The binder covered a sheet-rich surface of a Novosphingobium murein L,D-transpeptidase catalytic domain-containing protein. In this 63-residue minibinder, an N-terminal strand paired with strands from both ends of the target chain, and two helices rested alongside. All structures and binding outcomes described here were computed, not measured.

Target sequence: MPRLHFANLEAGTVRSFLVTHGKGSDPDHDGFLHWFSNEPGSLATSRGAYISYEWYVGKYGVSIRLGGLDPDNSNALNRAIVMHSAPYAAPEMLEKFGKLGRSDGCLAMAPGDDFNAALTQLSGGRVIFADKLGIY

Starting binder: QKHYLPPMVLDTKNQNASPEETLRKVEALIKKIESEPDSEDKEDILAMLRKIRDYYRRLVAAQ

Structure prediction before any mutation:
């Protein structure tokens, strides 16, 4: 399942949500992330630590910019990588197609309660980690 | 299938938290999750928390 986990360090809890990945990370669209890229124009999700910025309203509606904290995602701001909502990230996509849609590298969440909850917790300087399973 | 870990957001409202304090909280969360019943997401959550722990251990060691 394409998950995004929120670890609330103050409460000692974890909430989990559906999230999409970039087309460049899943070019055959099997619903799984296969590789990362930092290259502009790759349409891929990047690995590494991110810092979230304050929310704003952009072409995808309410969005949160993500800044890269590692060499492997250093282009995140230049690539306009954001967290936003989109219908192709909704659970109906799993029901109808067995997989979510894909972004151009952004982290997209289901509209509504899931995105609103994430927005409340992410705005104003949160750290996000994306990485491989195990060492490789 | 599970070639990549799901991303994880660290929600800390304390803007003054040191890396040492963040590491302590991450370690506490790992212990709490380890004691919970098995679930579909438990192993992925622990795997990512352990990577985050190692990241903060390196950060603390570099100070």

Each step altered the baseline, meaning the best design up to that point.

## Step 1: L10A and D41H

With L10A and D41H, the complex was likely looser than with the starting design, which remained the baseline. The binder's strand residue Leu10 had lain against target Leu9 and Phe129, while Asp41, in its second helix, formed a salt bridge with target Arg3. Losing either interaction could have mattered, but the variant could not be placed reliably.

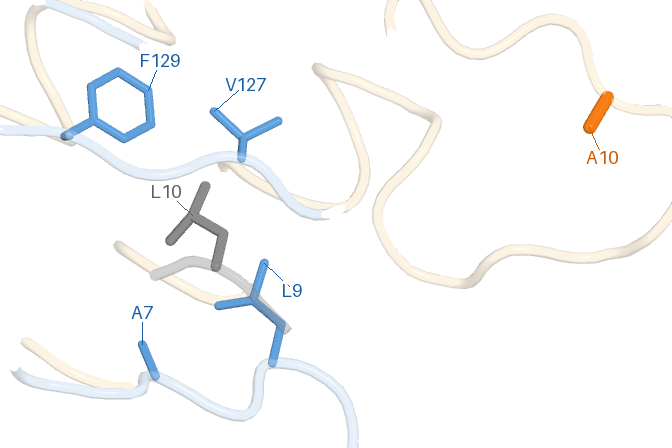
L10A overlaid on the earlier pose, with the old side chain gray, the new one orange, and target Leu9, Val127 and Phe129 blue. Each close-up shows one of several predicted models, with close polar atoms joined by dashes; the description keeps to bonds found in a majority of the models.

## Step 2: K2R, H3Y and K25M

Once K2R, H3Y and K25M were made, the predicted interaction strengthened, and all three were kept. Binder Arg2 reached target Phe32, whereas lysine had only grazed target Leu133. Binder Tyr3 retained the backbone hydrogen bond to that leucine. In the first helix, Met25 still touched target Leu9 but gave up a salt bridge to Glu10. No single substitution could be credited.

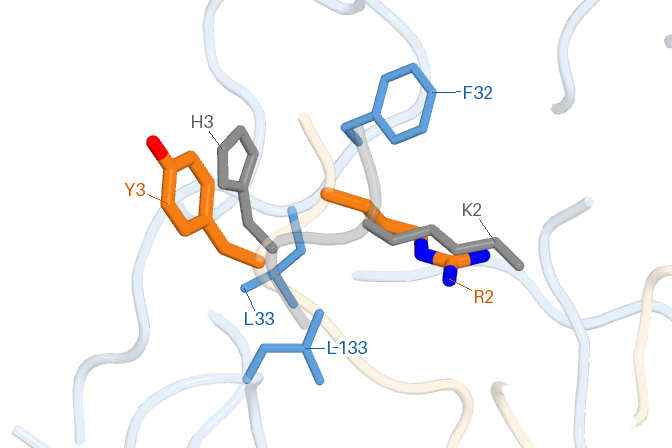
H3Y and K2R beside target Phe32, Leu33 and Leu133.

## Step 3: P7Y and M8I

The computed effect of P7Y with M8I was favorable for binding, and both joined the baseline. Unlike proline, binder Tyr7 had a backbone NH to donate. It added a backbone bond to target Arg3, and its ring reached the target's hydrophobic Val19, Leu107 and Ile128. Binder Ile8 kept its backbone bond to target Phe129 but lost contact with Ala7. The strand's tip also shifted, pairing Tyr3 with target Leu33 and Tyr4 with target Leu133. Fuller packing plausibly helped, though neither substitution was tested alone.

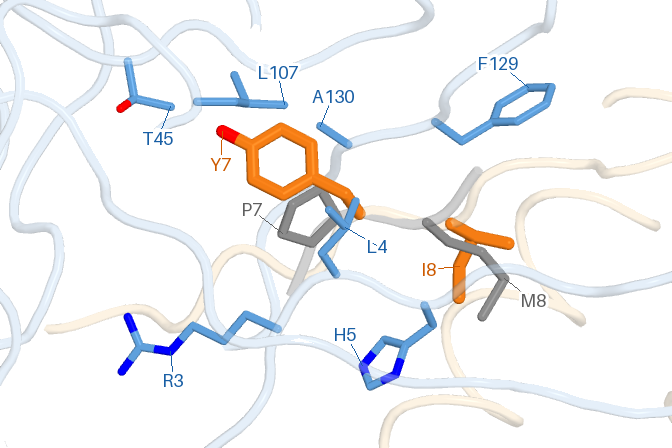
P7Y and M8I among target Arg3, Leu4, His5, Leu107 and Phe129.

## Step 4: R2Q and I8Q

R2Q and I8Q likely made a much looser binder and were dropped. Binder Gln2 touched target Tyr136 in place of Phe32, His34 and Ile135. Binder Gln8 lost isoleucine's packing against target His5 and its backbone bond to Phe129. A polar side chain may have suited the middle of the strand poorly, but the two effects were inseparable.

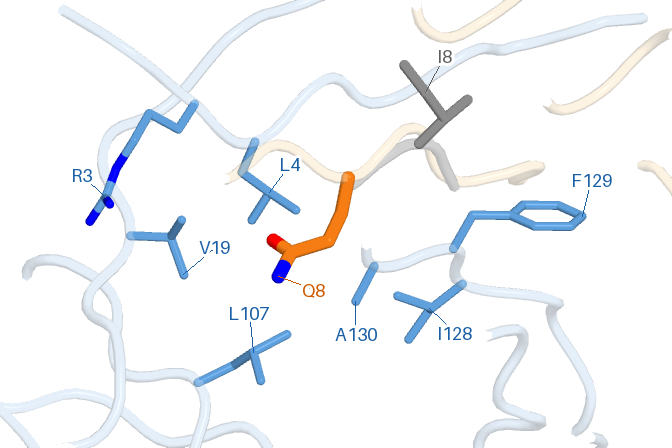
I8Q near target Arg3, Ile128, Phe129 and Ala130.

## Step 5: Y4F, Y7F and L10W

The Y4F, Y7F and L10W variant was expected to bind far less tightly than the baseline and was discarded. The binder strand lost hydroxyls at positions 4 and 7 and gained a bulky ring where Leu10 had met target Leu9 and Phe129. Crowding was conceivable, but no trustworthy arrangement emerged to show it.

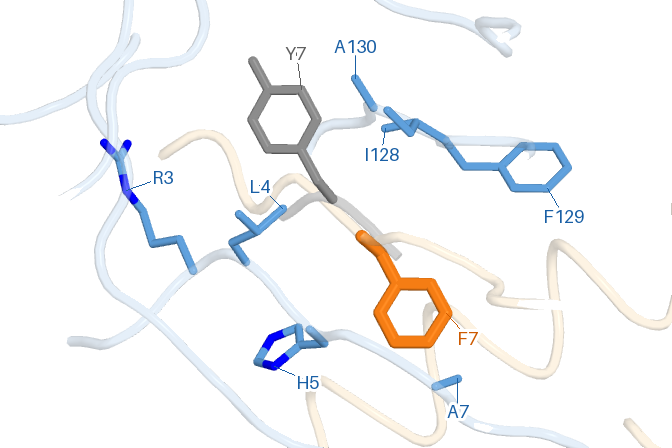
Y7F with target Arg3, Leu4, His5 and Ile128.

## Step 6: K51R

The complex bearing K51R was likely looser, so lysine stayed. Both side chains formed a salt bridge from the second helix to target Asp131, leaving the result unexplained locally. Farther away, binder Tyr4 lost its backbone bond to target Leu133, among other shifts.

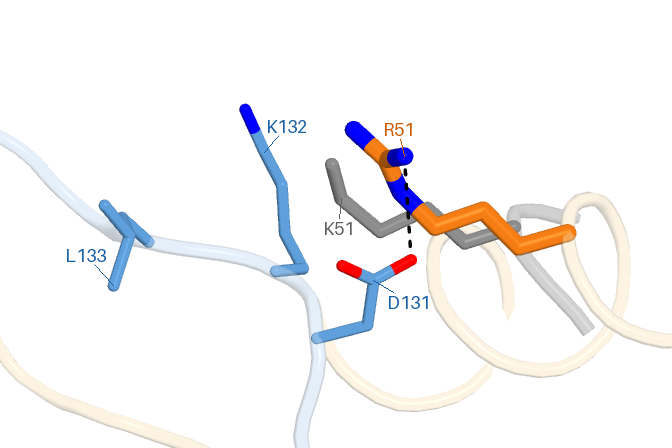
K51R beside target Asp131, Lys132 and Leu133.

## Step 7: Y3L

Once Y3L was made, the modelled interaction weakened, and tyrosine was retained. Binder Leu3 preserved the backbone bond to target Leu33 and contact with Lys132, but traded packing against target Phe36 and Gly134 for Leu33 and His34. A broad aromatic ring may have spanned this patch better.

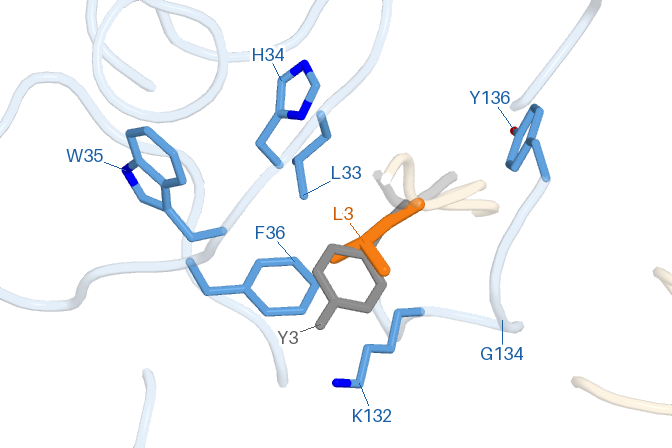
Y3L among target Leu33, His34, Phe36, Lys132 and Gly134.

## Step 8: P6V

P6V was predicted to be strongly favorable for binding and entered the baseline. Binder Val6 touched target Leu133 as proline had, but also formed a backbone hydrogen bond with target Asp131. Proline lacks an amide hydrogen and bends strands, so replacing it probably allowed more regular pairing. Neighboring binder Leu5 left target Ala130 and Asp131 and gained His21.

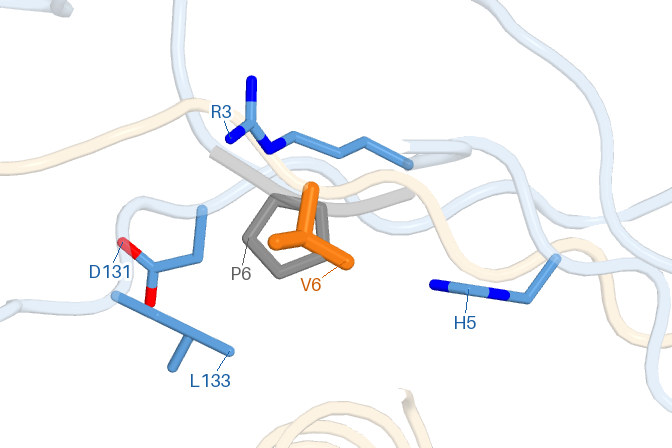
P6V with target Arg3, His5, Asp131 and Leu133.

## Step 9: Y3S and L5F

Y3S and L5F likely loosened binding greatly, and neither was kept. Binder Ser3 lost the backbone bond to target Leu33 and only brushed the surface tyrosine had covered. Binder Phe5 gained target Leu33 and a backbone bond to Arg3, but left Phe36 and Thr45. The small serine, the larger phenylalanine or both may have unseated this end of the strand.

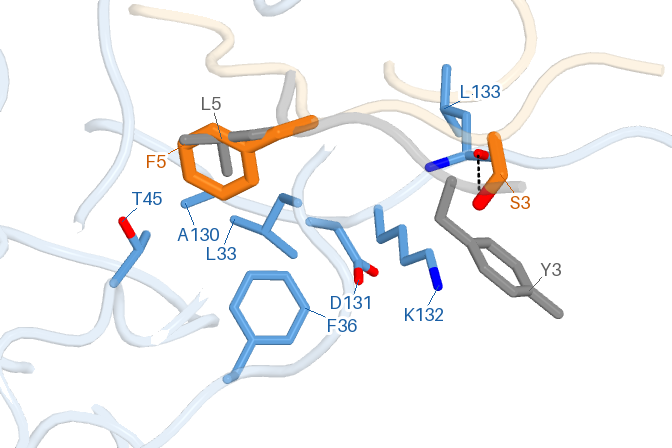
L5F and Y3S near target Leu33, Phe36, Thr45 and Lys132.

## Step 10: Y55W

The Y55W variant was expected to bind about as well as the baseline, which stood. In the second helix, Trp55 reproduced tyrosine's contacts with target Ala49 and Phe129 and its hydrogen bond to Asp70. Extra packing against target Leu69 and Asp70 brought no evident benefit, suggesting that either aromatic hydrogen-bond donor sufficed.

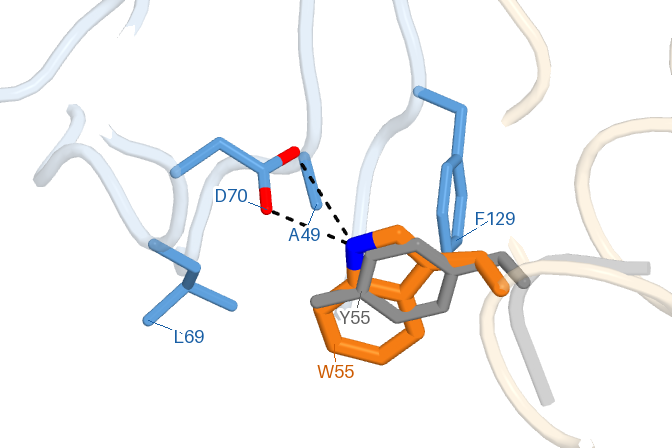
Y55W beside target Ala49, Leu69, Asp70 and Phe129.

## Step 11: V6P and Y55R

With V6P and Y55R, the complex was likely looser, and the pair was rejected. Restoring binder Pro6 removed the backbone bond to target Asp131, consistent with step 8. Binder Arg55 formed a salt bridge with target Asp70 but left Ala49, and its own contribution remained unknown.

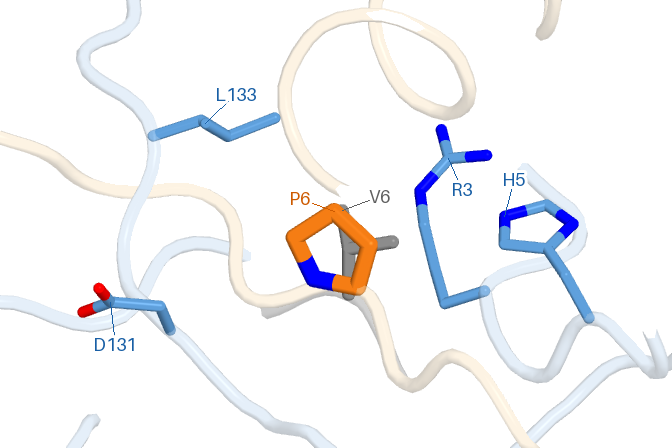
V6P with target Arg3, His5, Asp131 and Leu133.

## Step 12: Q15P

After Q15P, predicted binding was roughly preserved, and the baseline was unchanged. In the binder's loop, Pro15 still touched target Arg126 but lost glutamine's hydrogen bond to the Gly124 backbone. Binder Asp11 also lost its salt bridge to target Arg126 while gaining contact with Phe6. These polar links seemed dispensable or readily offset.

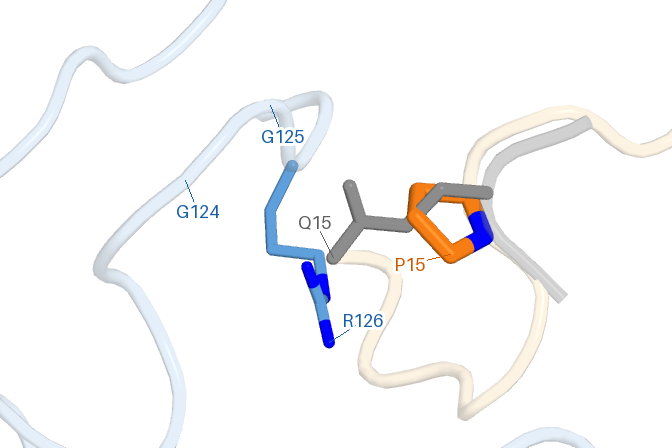
Q15P beside target Gly124, Gly125 and Arg126.

## Step 13: D44N

D44N was computed to be unfavorable for binding, so aspartate stayed. Either residue touched target Leu133 from the second helix, although binder Tyr4 stopped packing against that leucine in the variant. The negative charge may have been useful, but no salt bridge showed why.

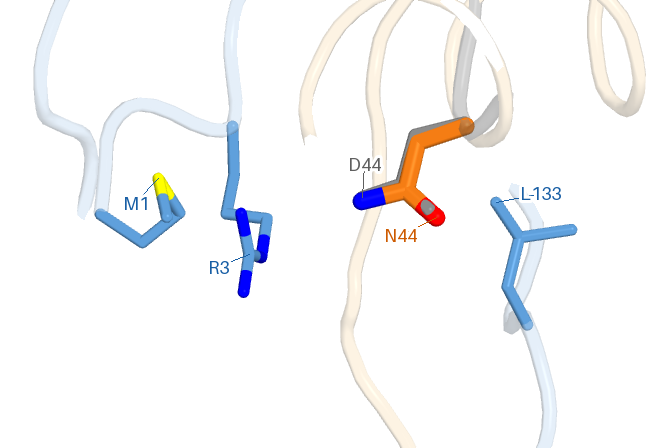
D44N near target Met1, Arg3 and Leu133.

## Step 14: L5V, M48F and K51E

L5V, M48F and K51E likely produced a far looser binder and were set aside. The binder's shorter Val5 kept target His21 but lost Phe36 and Thr45. In the second helix, Phe48 exchanged target Leu133 for Phe129 and Ala130, and Glu51 put a negative charge beside target Asp131, replacing a salt bridge. Repulsion and lost packing were both plausible causes.

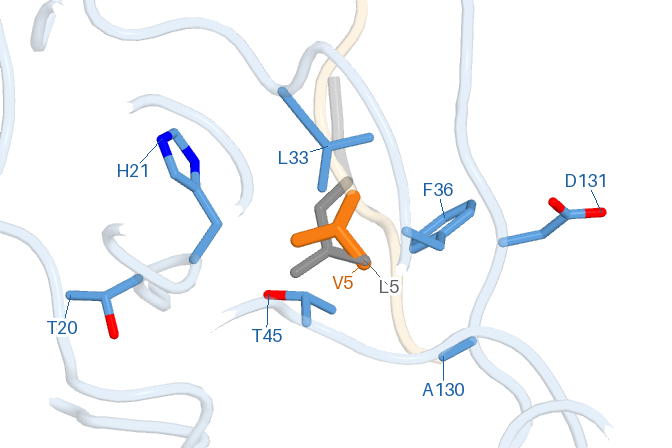
L5V among target His21, Leu33, Phe36 and Thr45.

## Step 15: Y3T, L5F and E36D

The Y3T, L5F and E36D variant was expected to bind much less tightly and was not kept. Binder Thr3 lost the backbone bond to target Leu33, and binder Phe5 again left target Phe36 and Thr45. The binder's loop position 36 had little contact before or after, so the resemblance to step 9 pointed tentatively to the strand substitutions.

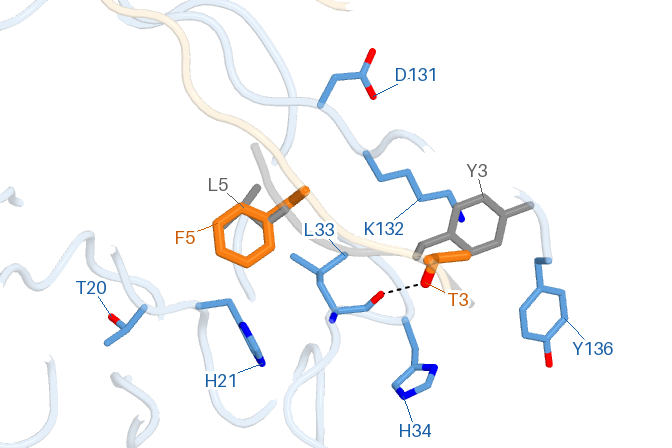
L5F and Y3T near target Thr20, His21, Leu33, Lys132 and Tyr136.

## Step 16: I33R

The complex bearing I33R was likely about as tight as the baseline, which was retained. From the first helix, Arg33 rested against target Val14, which isoleucine had scarcely reached. This added contact apparently counted for little.

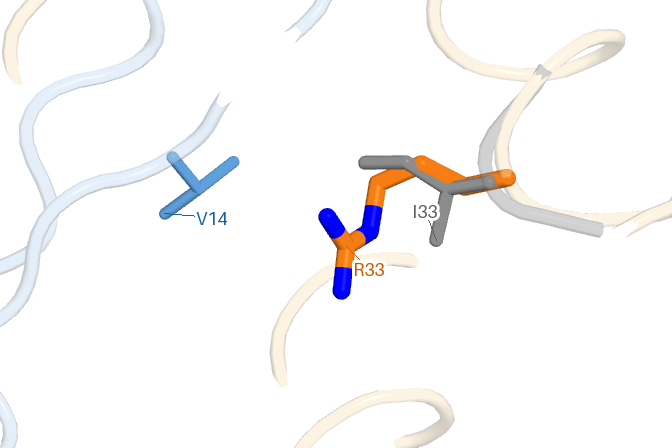
I33R beside target Val14.

## Step 17: Y3N, Y4S and Y7F

Once Y3N, Y4S and Y7F were made, the predicted interaction was undermined, and none was adopted. Binder Asn3 hydrogen-bonded to target Lys132 but lost its pairing with Leu33. Binder Ser4 kept its backbone bond while losing packing against target Arg3, Leu133 and Ile135. Binder Phe7 matched tyrosine's contacts, so the missing rings at positions 3 and 4 seemed the likelier cause.

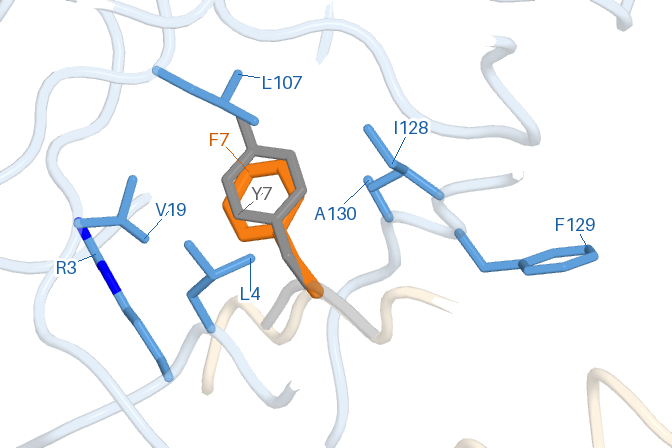
Y7F among target Leu4, Val19, Leu107, Ile128 and Ala130.

## Step 18: Y4S, Y7F and I8M

The modelled effect of Y4S, Y7F and I8M was unfavorable, leaving the baseline in place. Binder Ser4 again lost tyrosine's packing, though it hydrogen-bonded to target Tyr136. Binder Phe7 and Met8 kept the existing contacts, with methionine adding target Ala7. This hinted at the value of a ring at position 4 without isolating it.

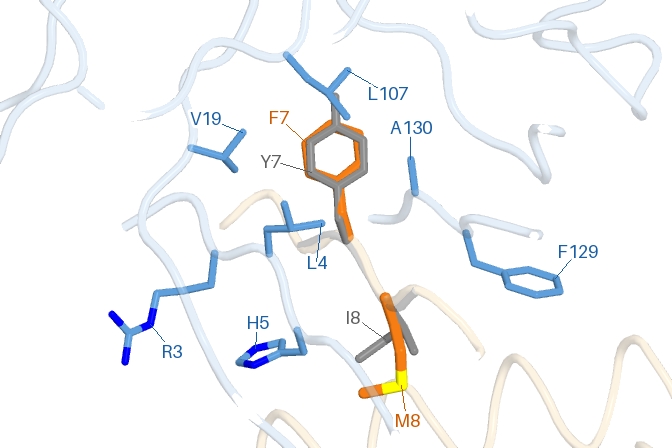
Y7F and I8M among target Leu4, His5, Val19, Leu107 and Phe129.

## The resulting design

The best design was that of step 8, carrying K2R, H3Y, P6V, P7Y, M8I and K25M. It was predicted to bind far better than the start, with a confidently modelled interface.

Final binder: QRYYLVYIVLDTKNQNASPEETLRMVEALIKKIESEPDSEDKEDILAMLRKIRDYYRRLVAAQ

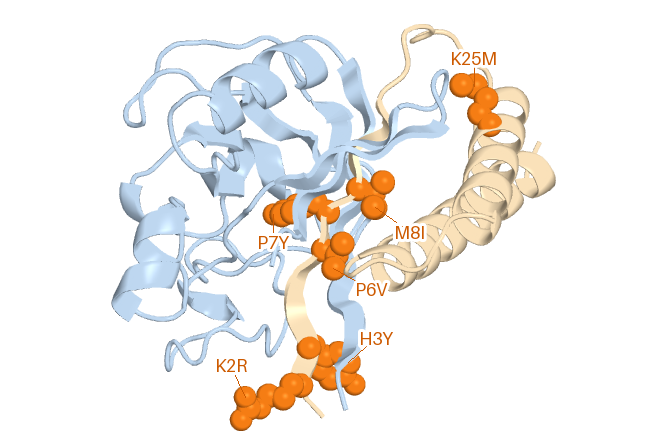
The whole final complex, with the target pale blue, the binder pale orange and side chains that differ from the start as orange spheres.

The predictions favored a binder strand, positions 2 to 11, that paired extensively with the target's backbone. The clearest evidence came at position 6, where valine greatly outperformed proline. Tyrosine was preferred to leucine at position 3. Combined substitutions suggested, less firmly, a ring at 4, leucine at 5 against target His21, Phe36 and Thr45, an aromatic at 7 reaching target Val19, Leu107 and Ile128, and aliphatic residues at 8 and 10.

In the second helix, the predictions favored aspartate at 44, lysine at 51 opposite target Asp131, and tyrosine or tryptophan at 55 near target Asp70 and Phe129. Binder positions 15 and 33 tolerated the changes tried. The predictions argued against proline at 6 and, on evidence from combined substitutions, against small polar residues at 3 and 4, resizing the side chains at 5 and 10, glutamine at 8, and a negative charge facing target Asp131.